Substitutions in an antibody Fv against a Nitrosospira KfrB domain-containing protein

The target was a KfrB domain-containing protein from Nitrosospira, possibly a single domain of the full protein.

Target sequence: MSQDTAPKKQRILVMNGQRLIQTDEDGKWVTQKVGKAGSLKPGIYAAYMATDADKALQHTGIVFHIDERYVYLQEPHGNTRHPLKAFDAVPENGKTICITYEAGRALTTAVVLSPTHKLTR

Starting antibody Fv: VH: QVELVQSGAEVKKPGESLKISCKGSGYIFENYFFGWVRQAPGKGLEWMGIIDPEDSDTRYSPSFQGQVTISADKSISTAYLQWSSLKASDTAMYYCATYDIISGPFTYWGQGTLVTVSS VL: DIALTQPASVSGSPGQSITISCTGTSSNIGAFDLVSWYQQHPGKAPKLMIYDVSKRPSGVSNRFSGSKSGNTASLTISGLQAEDEADYYCSSYDFDYDAQVFGGGTKLTVL

The two are predicted to dock like this:
Amino acid sequence: MSQDTAPKKQRILVMNGQRLIQTDEDGKWVTQKVGKAGSLKPGIYAAYMATDADKALQHTGIVFHIDERYVYLQEPHGNTRHPLKAFDAVPENGKTICITYEAGRALTTAVVLSPTHKLTR
Amino acid sequence: QVELVQSGAEVKKPGESLKISCKGSGYIFENYFFGWVRQAPGKGLEWMGIIDPEDSDTRYSPSFQGQVTISADKSISTAYLQWSSLKASDTAMYYCATYDIISGPFTYWGQGTLVTVSS
Amino acid sequence: DIALTQPASVSGSPGQSITISCTGTSSNIGAFDLVSWYQQHPGKAPKLMIYDVSKRPSGVSNRFSGSKSGNTASLTISGLQAEDEADYYCSSYDFDYDAQVFGGGTKLTVL
């Protein structure tokens, strides 16, 4: 088994078409991995601030991170995390999707935003 | 130690093409990119664009999109800045710099390439 | 097109402290903690002095410090020395343009 310490806060920084997975190391954000942003808008996506999704609600937002336990979604009112195991098909980073739950399973549909409407944050 | 060495100064006429280079040497930083910055005589710094040399993913400033081509050859750790048709207003110093996710933006800079475009 | 606003010049005497301001918008400085500062002596390439608002690269004197409040970042140089005389540029990332932007530059004169 790997040596695991207490979980570090994690955020995603998107800039210059790059997606930087960062952890808080004693008050400094340290980049652990770099990938492509795809269609993810530039910004800071605070995965550590994500709350557990209320499965009674419809969740619409941008997928900004996927780890071994969760899919992270930026919604207008805050970031949510959704159990990865609830999905039959894993969503793609950078996509705007709508998530609803049926019998504990996450059902997704793609959402295409109009040019005059964008999500804040 | 990382060094960026740029090609020599150029004197050109309007309408001519030009390709200048920036070669990185020393040890390779994980996930470094090349950036290009322009400085017209007596003026400030202007960001032109950035390229990931691994796959040539390139991002341009809106002011330079369509005006220049940024490219790279990862096998020799070299980035390029290219004009198909130079204008007198392209007279400037051109710097390359690294973008390193660990060290912060534009950590290492080349010495600059002076491009003079005159009739 | 988009640029950060800096004073054209500032001056100070040896041993004093000075502050150079850099004002942007909510789409750049106000949105992120991604401000960097560069020093440029005449005829030389720029040198990174500050990144991520307040962090110093290895080898940069602790006389250089950075901060921000709202849409304005600041570079403070304490204990001014003659070699600090140079042009200073701020830079940030702008999420609307997906682009790095520079300030217009500030000429520091040490009198």
């Amino acid at each position: 088994m790997s040596q695991d310490t207490a979980p570090k806060k994690q955020r995603i920084l998107v800039m210059n078409g790059q997606r930087l997975i960062q952890t808080d190391e004693d008050g400094k954000w340290v980049t652990q991995k770099v990938g492509k942003a795809g269609s993810l808008k530039p910004g800071i996506y605070a995965a550590y601030m994500a709350t557990d999704a209320d499965k009674a609600l419809q969740h619409t937002g941008i997928v900004f991170h996927i780890d071994e336990r969760y899919v992270y979604l930026q919604e207008p009112h805050g970031n949510t995390r959704h159990p990865l195991k609830a999905f039959d098909a894993v969503p793609e980073n950078g996509k705007t999707i709508c998530i609803t739950y049926e019998a504990g399973r996450a059902l997704t549909t793609a959402v295409v935003l109009s040019p005059t409407h964008k999500l804040t944050r | 130690q990382v060094e960026l060495v740029q090609s020599g100064a150029e004197v050109k006429k309007p309408g001519e093409s030009l390709k200048i280079s920036c070669k990185g040497s020393g040890y390779i930083f994980e996930n470094y990119f090349f950036g290009w910055v322009r400085q017209a005589p007596g003026k400030g710094l202007e960001w032109m664009g950035i390229i990931d040399p691994e796959d040539s993913d390139t991002r341009y400033s809106p002011s330079f999109q369509g005006q220049v081509t940024i490219s790279a050859d990862k096998s020799i750790s070299t980035a390029y800045l290219q004009w198909s048709s130079l204008k007198a207003s392209d007279t400037a110093m051109y710097y390359c710099a690294t973008y390193d996710i660990i060290s912060g933006p534009f950590t290492y800079w080349g010495q600059g390439t002076l491009v003079t475009v005159s009739s | 097109d988009i640029a950060l606003t800096q004073p054209a010049s500032v001056s100070g005497s040896p041993g004093q402290s000075i502050t150079i301001s850099c004002t942007g918008t909510s789409s750049n400085i106000g949105a992120f903690d991604l401000v960097s500062w560069y020093q440029q002596h005449p005829g030389k390439a720029p040198k990174l002095m500050i990144y991520d608002v307040s962090k110093r690269p290895s080898g940069v004197s602790n006389r250089f410090s950075g901060s921000k409040s709202g849409n304005t970042a600041s570079l403070t140089i304490s204990g001014l020395q003659a070699e600090d005389e140079a042009d200073y540029y701020c830079s940030s990332y702008d999420f609307d343009y997906d682009a790095q932007v520079f300030g217009g530059g500030t000429k520091l004169t040490v009198l």

The site comprised strand residues, including Leu13, Met15, Gln18, Leu20, Val34, Lys36, Gly43 and Ile44, and the loop residues Asn16, Gly17 and Pro42. Below, binder residues are marked HC (heavy chain) or LC (light chain), and unmarked residues belong to the target. Numbering runs sequentially along each chain, not by an antibody scheme.

All structures and binding effects here were computed, not measured. Each trial was built on and compared with the reference, the best design up to that point.

Trial 1 changed HC Phe33 to Trp in CDR-H1 and was predicted to improve binding greatly. The phenylalanine had rested against Gln18, and the larger indole kept that contact while also reaching Lys36. Elsewhere, HC Tyr99 came against Gln18 and HC Ile102 against Lys33. The broader ring probably covered more of the long glutamine and lysine side chains. This variant became the reference.

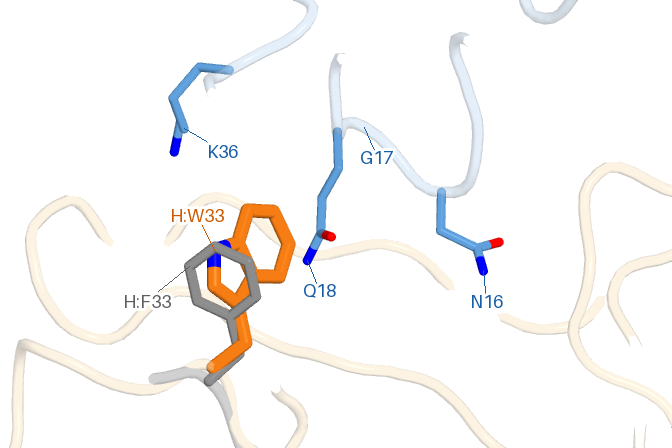
HC Phe33 to Trp, with the old binder laid onto the new pose, the old side chain gray, the new one orange, and target Asn16, Gly17, Gln18 and Lys36 blue. Each close-up shows one of several predicted models, with close polar atoms joined by dashes; the description keeps to bonds found in a majority of the models.

Trial 2 combined HC Ile101 to Leu, LC Asp52 to Glu and LC Asp98 to Lys, which together were predicted to impair binding severely. In the reference, HC Ile101 in CDR-H3 lay against hydrophobic Leu20 and Val34, while LC Asp52 in CDR-L2 only grazed Lys28. LC Asp98 in CDR-L3 hydrogen-bonded to the Asn16 backbone and touched Pro42. The variant could not be placed reliably on the target, and the effect of the charge reversal could not be separated from the two conservative changes.

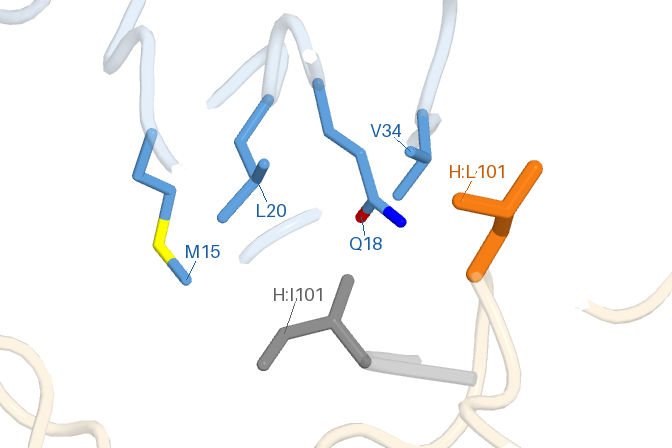
HC Ile101 to Leu, overlaid on the reference pose, with target Met15, Gln18, Leu20 and Val34.

In trial 3, HC Asn31 to Tyr in CDR-H1 was predicted to impair binding. Neither side chain made lasting contact with the target, so the contacts did not explain the loss.

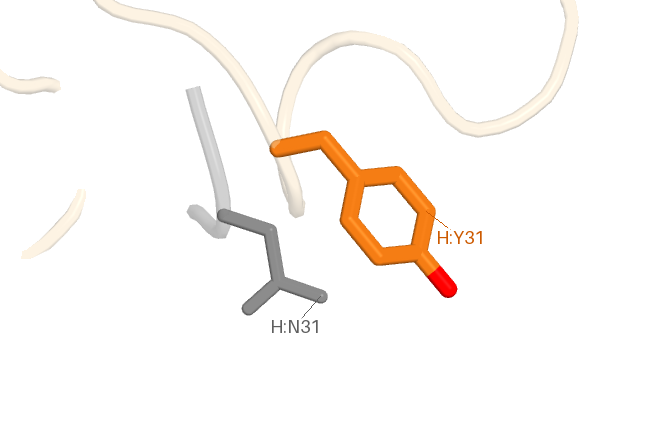
HC Asn31 to Tyr, with no target residue near enough to draw.

HC Tyr99 to Asn, in trial 4, was predicted to impair binding sharply. This CDR-H3 tyrosine had hydrogen-bonded to Asn16 and leaned on Gln18. No dependable pose emerged for the variant, but asparagine, although also polar, probably lacked the reach and flat surface of the phenol ring.

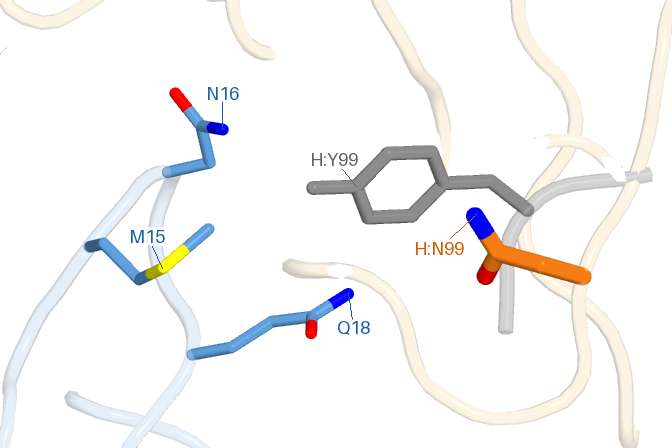
HC Tyr99 to Asn, overlaid on the reference pose, with target Met15, Asn16 and Gln18.

Trial 5, HC Arg59 to Gln in CDR-H2, left predicted binding about the same. Both side chains lay against Asn16 and Gly17, which suggested that this contact did not need a positive charge. The reference kept its arginine.

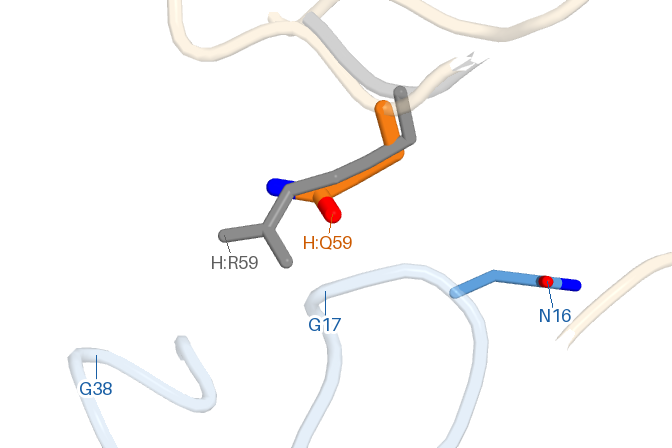
HC Arg59 to Gln, with target Asn16, Gly17 and Gly38.

Trial 6 brought together HC Ile50 to Glu, LC Ser54 to Gly and LC Tyr93 to Gln, and was predicted to impair binding greatly. HC Ile50 in CDR-H2 had touched Asn16, LC Ser54 in CDR-L2 had hydrogen-bonded to Lys28, and LC Tyr93 in CDR-L3 had covered Met15 and Asn16. The variant's placement was too uncertain to give contacts. Disturbed packing around Asn16 was a plausible cause, though no single substitution could be blamed.

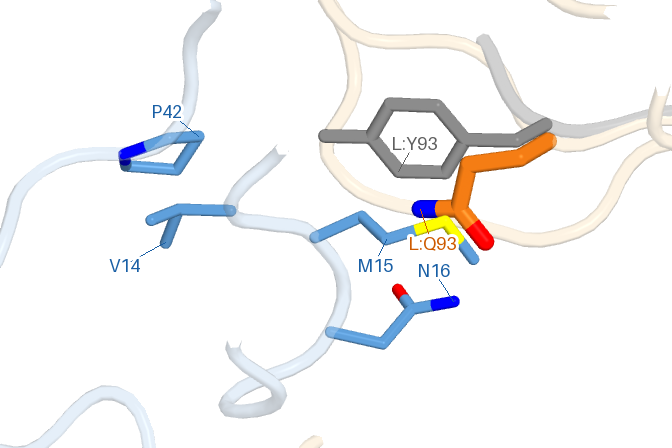
LC Tyr93 to Gln, overlaid on the reference pose, with target Val14, Met15, Asn16 and Pro42.

In trial 7, LC Asp98 to Gln was predicted to impair binding severely. The aspartate had hydrogen-bonded to the Asn16 backbone and sat against Pro42. A longer, neutral side chain may have given up a bond that this reference relied on, but there was no trustworthy pose to confirm it.

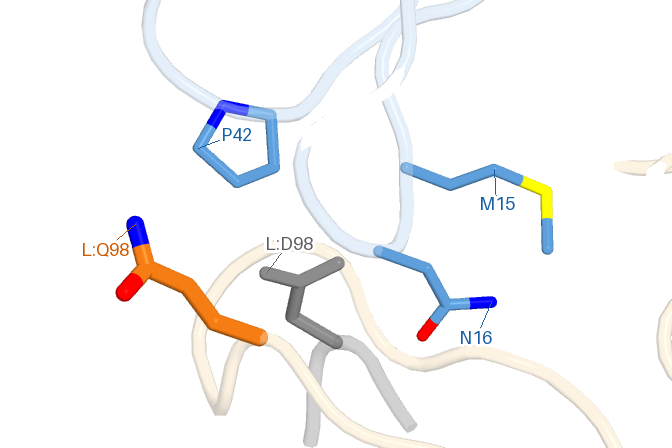
LC Asp98 to Gln, with target Met15, Asn16 and Pro42.

Trial 8 changed LC Phe32 to Ile in CDR-L1 and was predicted to improve binding. Both residues met Leu13 and Ile44, so the smaller, branched side chain may have fitted this aliphatic patch better. The wider interface also shifted. HC Ile101 reached Gln18, LC Phe95 reached Leu13, and LC Tyr93 hydrogen-bonded to the Asn16 backbone. Meanwhile, HC Trp33 and HC Asp57 lost their packing against Lys36, as did HC Tyr99 against Gln18. The substitution was carried forward.

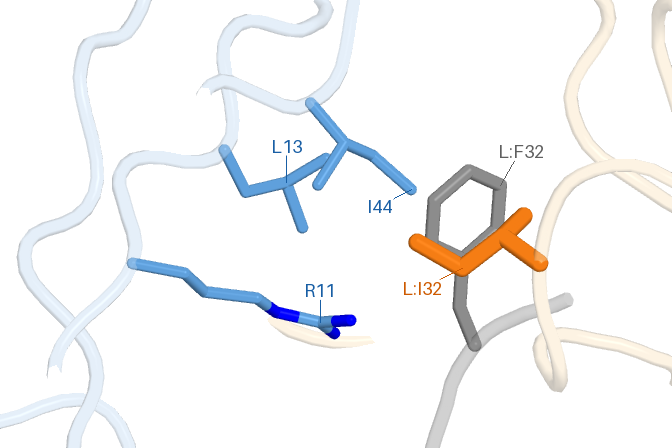
LC Phe32 to Ile, with target Arg11, Leu13 and Ile44.

LC Tyr93 to Thr, the substitution in trial 9, was predicted to impair binding. Threonine still touched Met15 but lost the hydrogen bond to the Asn16 backbone. Its hydroxyl, held close to the main chain, probably could not span the distance that the tyrosine had.

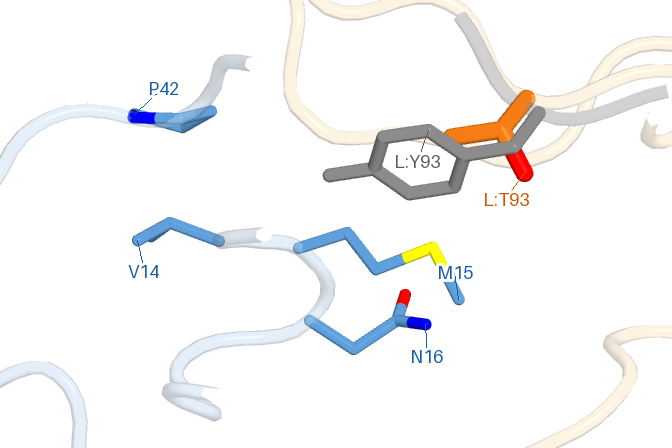
LC Tyr93 to Thr, with target Val14, Met15, Asn16 and Pro42.

Trial 10 combined HC Asp55 to Ser, LC Leu34 to Tyr and LC Phe95 to Ala, a set predicted to impair binding greatly. In CDR-H2, the salt bridge from HC Asp55 to Lys36 dwindled to a glancing contact. In CDR-L1, LC Tyr34 kept Met15 and added Leu13. In CDR-L3, LC Phe95 had spread over Leu13, Pro42, Gly43 and Ile44, whereas alanine reached only Pro42. The losses probably outweighed the added contact, but their separate effects were unresolved.

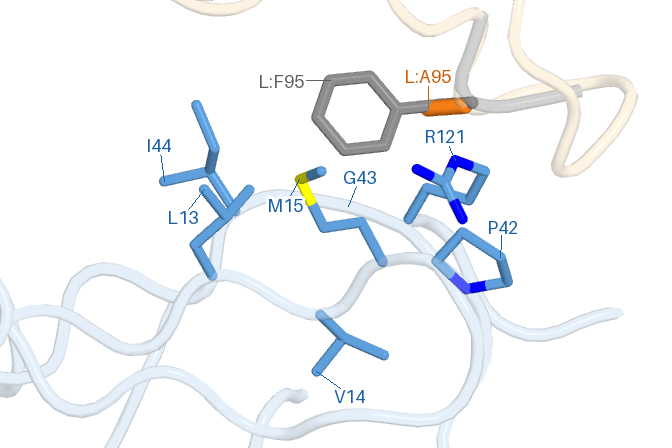
LC Phe95 to Ala, with target residues including Leu13, Pro42, Gly43 and Ile44.

In trial 11, the CDR-H3 substitutions HC Ser103 to Arg, HC Gly104 to Ala and HC Pro105 to Arg were together predicted to improve binding. None of the old residues had touched the target consistently, nor did either arginine, but the alanine settled against Met15. Its methyl group may have added useful hydrophobic contact, although altered loop shape or charge could also have contributed. All three entered the reference.

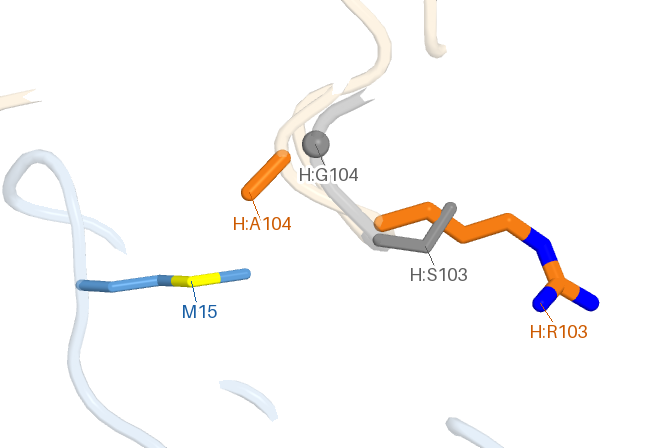
HC Gly104 to Ala and HC Ser103 to Arg, with target Met15.

Trial 12 repeated LC Asp98 to Gln on the current reference, and predicted binding was essentially unchanged. Glutamine stayed against Pro42 but lost the hydrogen bond to the Asn16 backbone. The contrast with trial 7 suggested that the intervening CDR-L1 and CDR-H3 changes had made the interface less dependent on that bond. Aspartate was retained.

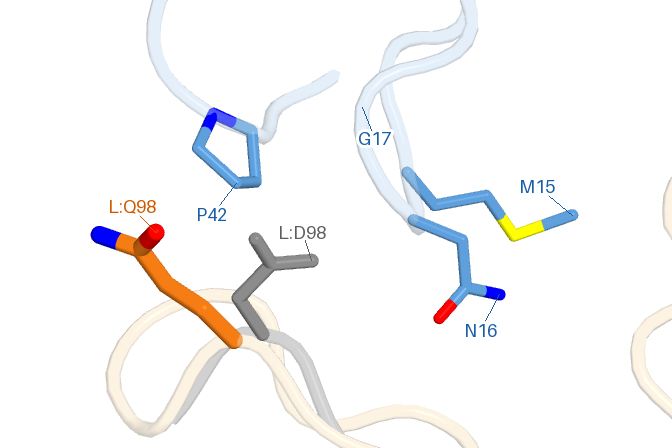
LC Asp98 to Gln, with target Met15, Asn16, Gly17 and Pro42.

Trial 13, LC Phe95 to Asn, was predicted to impair binding. Like alanine before it, asparagine kept Pro42 and gave up Leu13, Gly43 and Ile44. LC Asp98 also lost its bond to the Asn16 backbone, while HC Tyr99 gained packing against Asn16. A small polar amide was probably a poor replacement for a ring on this nonpolar surface.

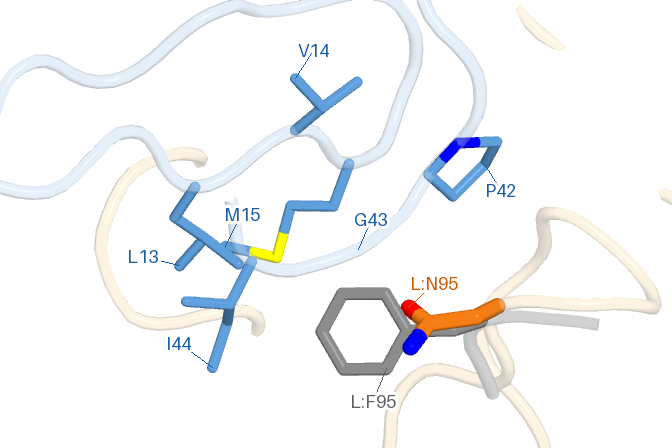
LC Phe95 to Asn, with target residues including Leu13, Pro42, Gly43 and Ile44.

With HC Asp55 to Gln in trial 14, predicted binding hardly moved. The salt bridge to Lys36 became a hydrogen bond, HC Arg59 gained a hydrogen bond to the Asn16 backbone, and HC Ile102 lost Val34. A neutral polar partner seemed enough for the lysine, perhaps because HC Asp57 still supplied a negative charge. The substitution was not kept.

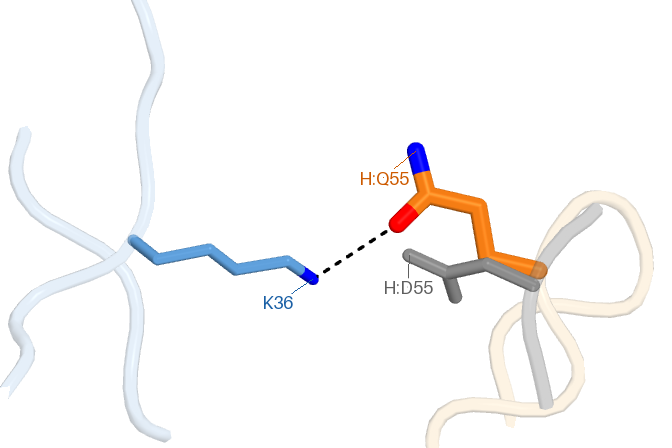
HC Asp55 to Gln, with target Lys36.

Trial 15 changed HC Tyr99 to Arg and was predicted to impair binding severely. Arginine kept a hydrogen bond to Asn16, pressed against that residue and also bonded to Gln18, while HC Asp52 gained a salt bridge to Lys36. However, HC Ile50 and HC Ile101 lost Asn16, and HC Asp57 lost its hydrogen bond to Gln18. Taken with the asparagine result, this suggested that the tyrosine's shape mattered beyond its ability to form hydrogen bonds.

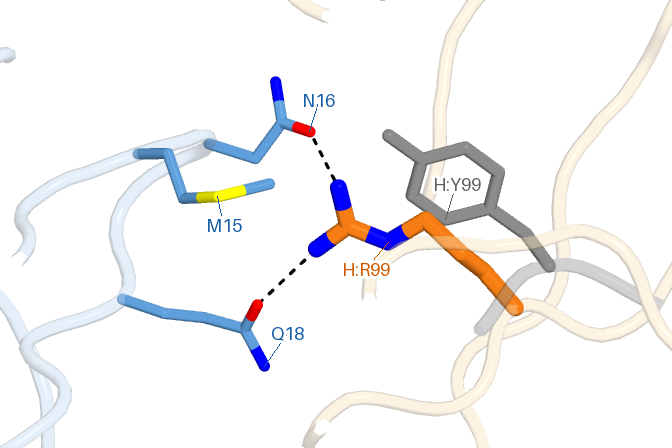
HC Tyr99 to Arg, with target Met15, Asn16 and Gln18.

In trial 16, HC Asp57 to Tyr in CDR-H2 made no clear difference to predicted binding. A hydrogen bond to Gln18 and a salt bridge to Lys36 gave way to contact with Gly17. HC Tyr99 gained packing against Asn16, while HC Ile101 lost Asn16 and HC Ile102 lost Val34. The new packing may have offset the losses, with HC Asp55 still pairing with the lysine. The reference stood.

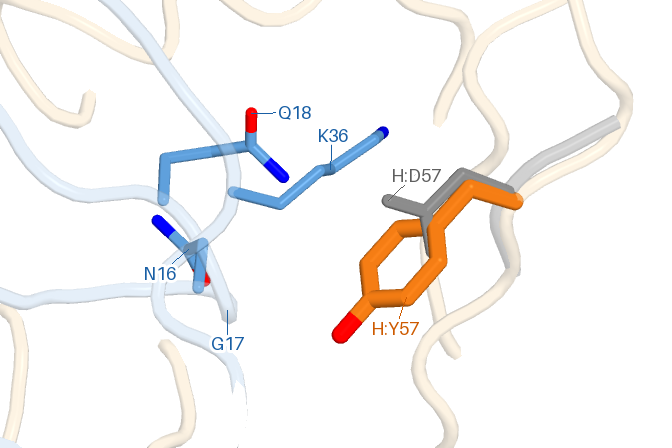
HC Asp57 to Tyr, with target Asn16, Gly17, Gln18 and Lys36.

Trial 17, HC Arg103 to Gln, was predicted to leave binding much as it was. Neither residue engaged the target steadily, and this arginine's charge seemed unnecessary for the gain in trial 11. Arginine stayed in the reference.

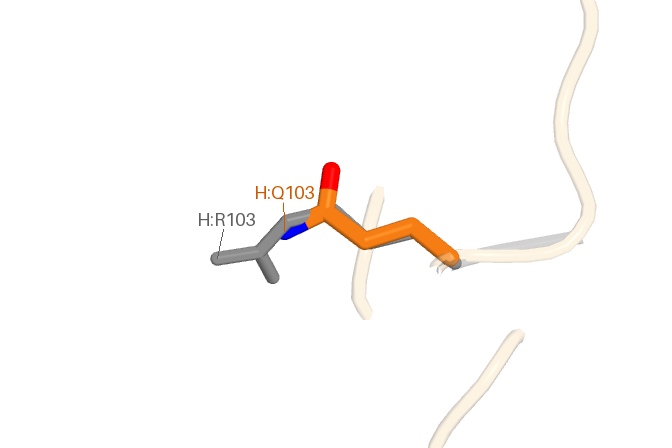
HC Arg103 to Gln, with no target residue near enough to draw.

The best design overall came from trial 11 and was predicted to bind far better than the start. It carried HC Phe33 to Trp, HC Ser103 to Arg, HC Gly104 to Ala, HC Pro105 to Arg and LC Phe32 to Ile, and its interface was modelled with confidence.

Final design: VH: QVELVQSGAEVKKPGESLKISCKGSGYIFENYWFGWVRQAPGKGLEWMGIIDPEDSDTRYSPSFQGQVTISADKSISTAYLQWSSLKASDTAMYYCATYDIIRARFTYWGQGTLVTVSS VL: DIALTQPASVSGSPGQSITISCTGTSSNIGAIDLVSWYQQHPGKAPKLMIYDVSKRPSGVSNRFSGSKSGNTASLTISGLQAEDEADYYCSSYDFDYDAQVFGGGTKLTVL

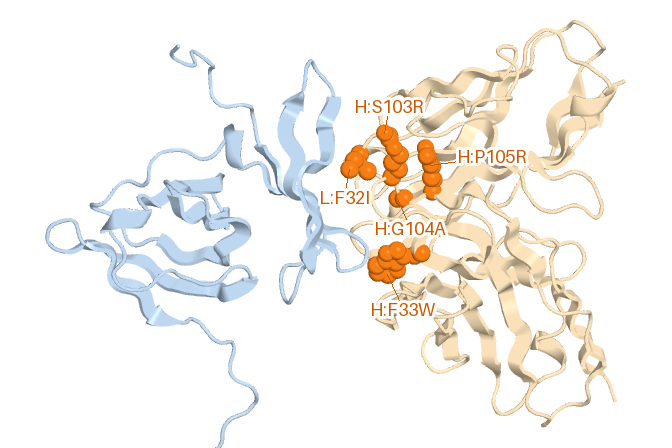
The final complex, with the target pale blue, the binder pale orange and the side chains that differ from the start as orange spheres.

The predictions favored a binder that surrounded Asn16 and Gln18 with aromatic and aliphatic side chains. HC Trp33 covered Gln18, HC Tyr99 and LC Tyr93 hydrogen-bonded to Asn16, and HC Ile50 and HC Ile101 packed alongside. On the nonpolar patch around Leu13 and Ile44, they favored a branched aliphatic residue at LC position 32 and a phenyl ring at LC position 95, which also covered Pro42 and Gly43. HC Ala104 and LC Leu34 on Met15, and HC Ile102 on Leu20, Thr31 and Val34, added further packing, though none was tested alone.

Individual charges appeared less important. HC Asp55 and HC Asp57 both paired with Lys36, yet each could be replaced singly, as could HC Arg59 and HC Arg103. Aspartate remained the safer choice at LC position 98, where glutamine was tolerated only in the later background. The predictions argued against small residues at LC positions 93 and 95, tyrosine at HC position 31, and asparagine or arginine at HC position 99, even though arginine offered extra hydrogen bonding.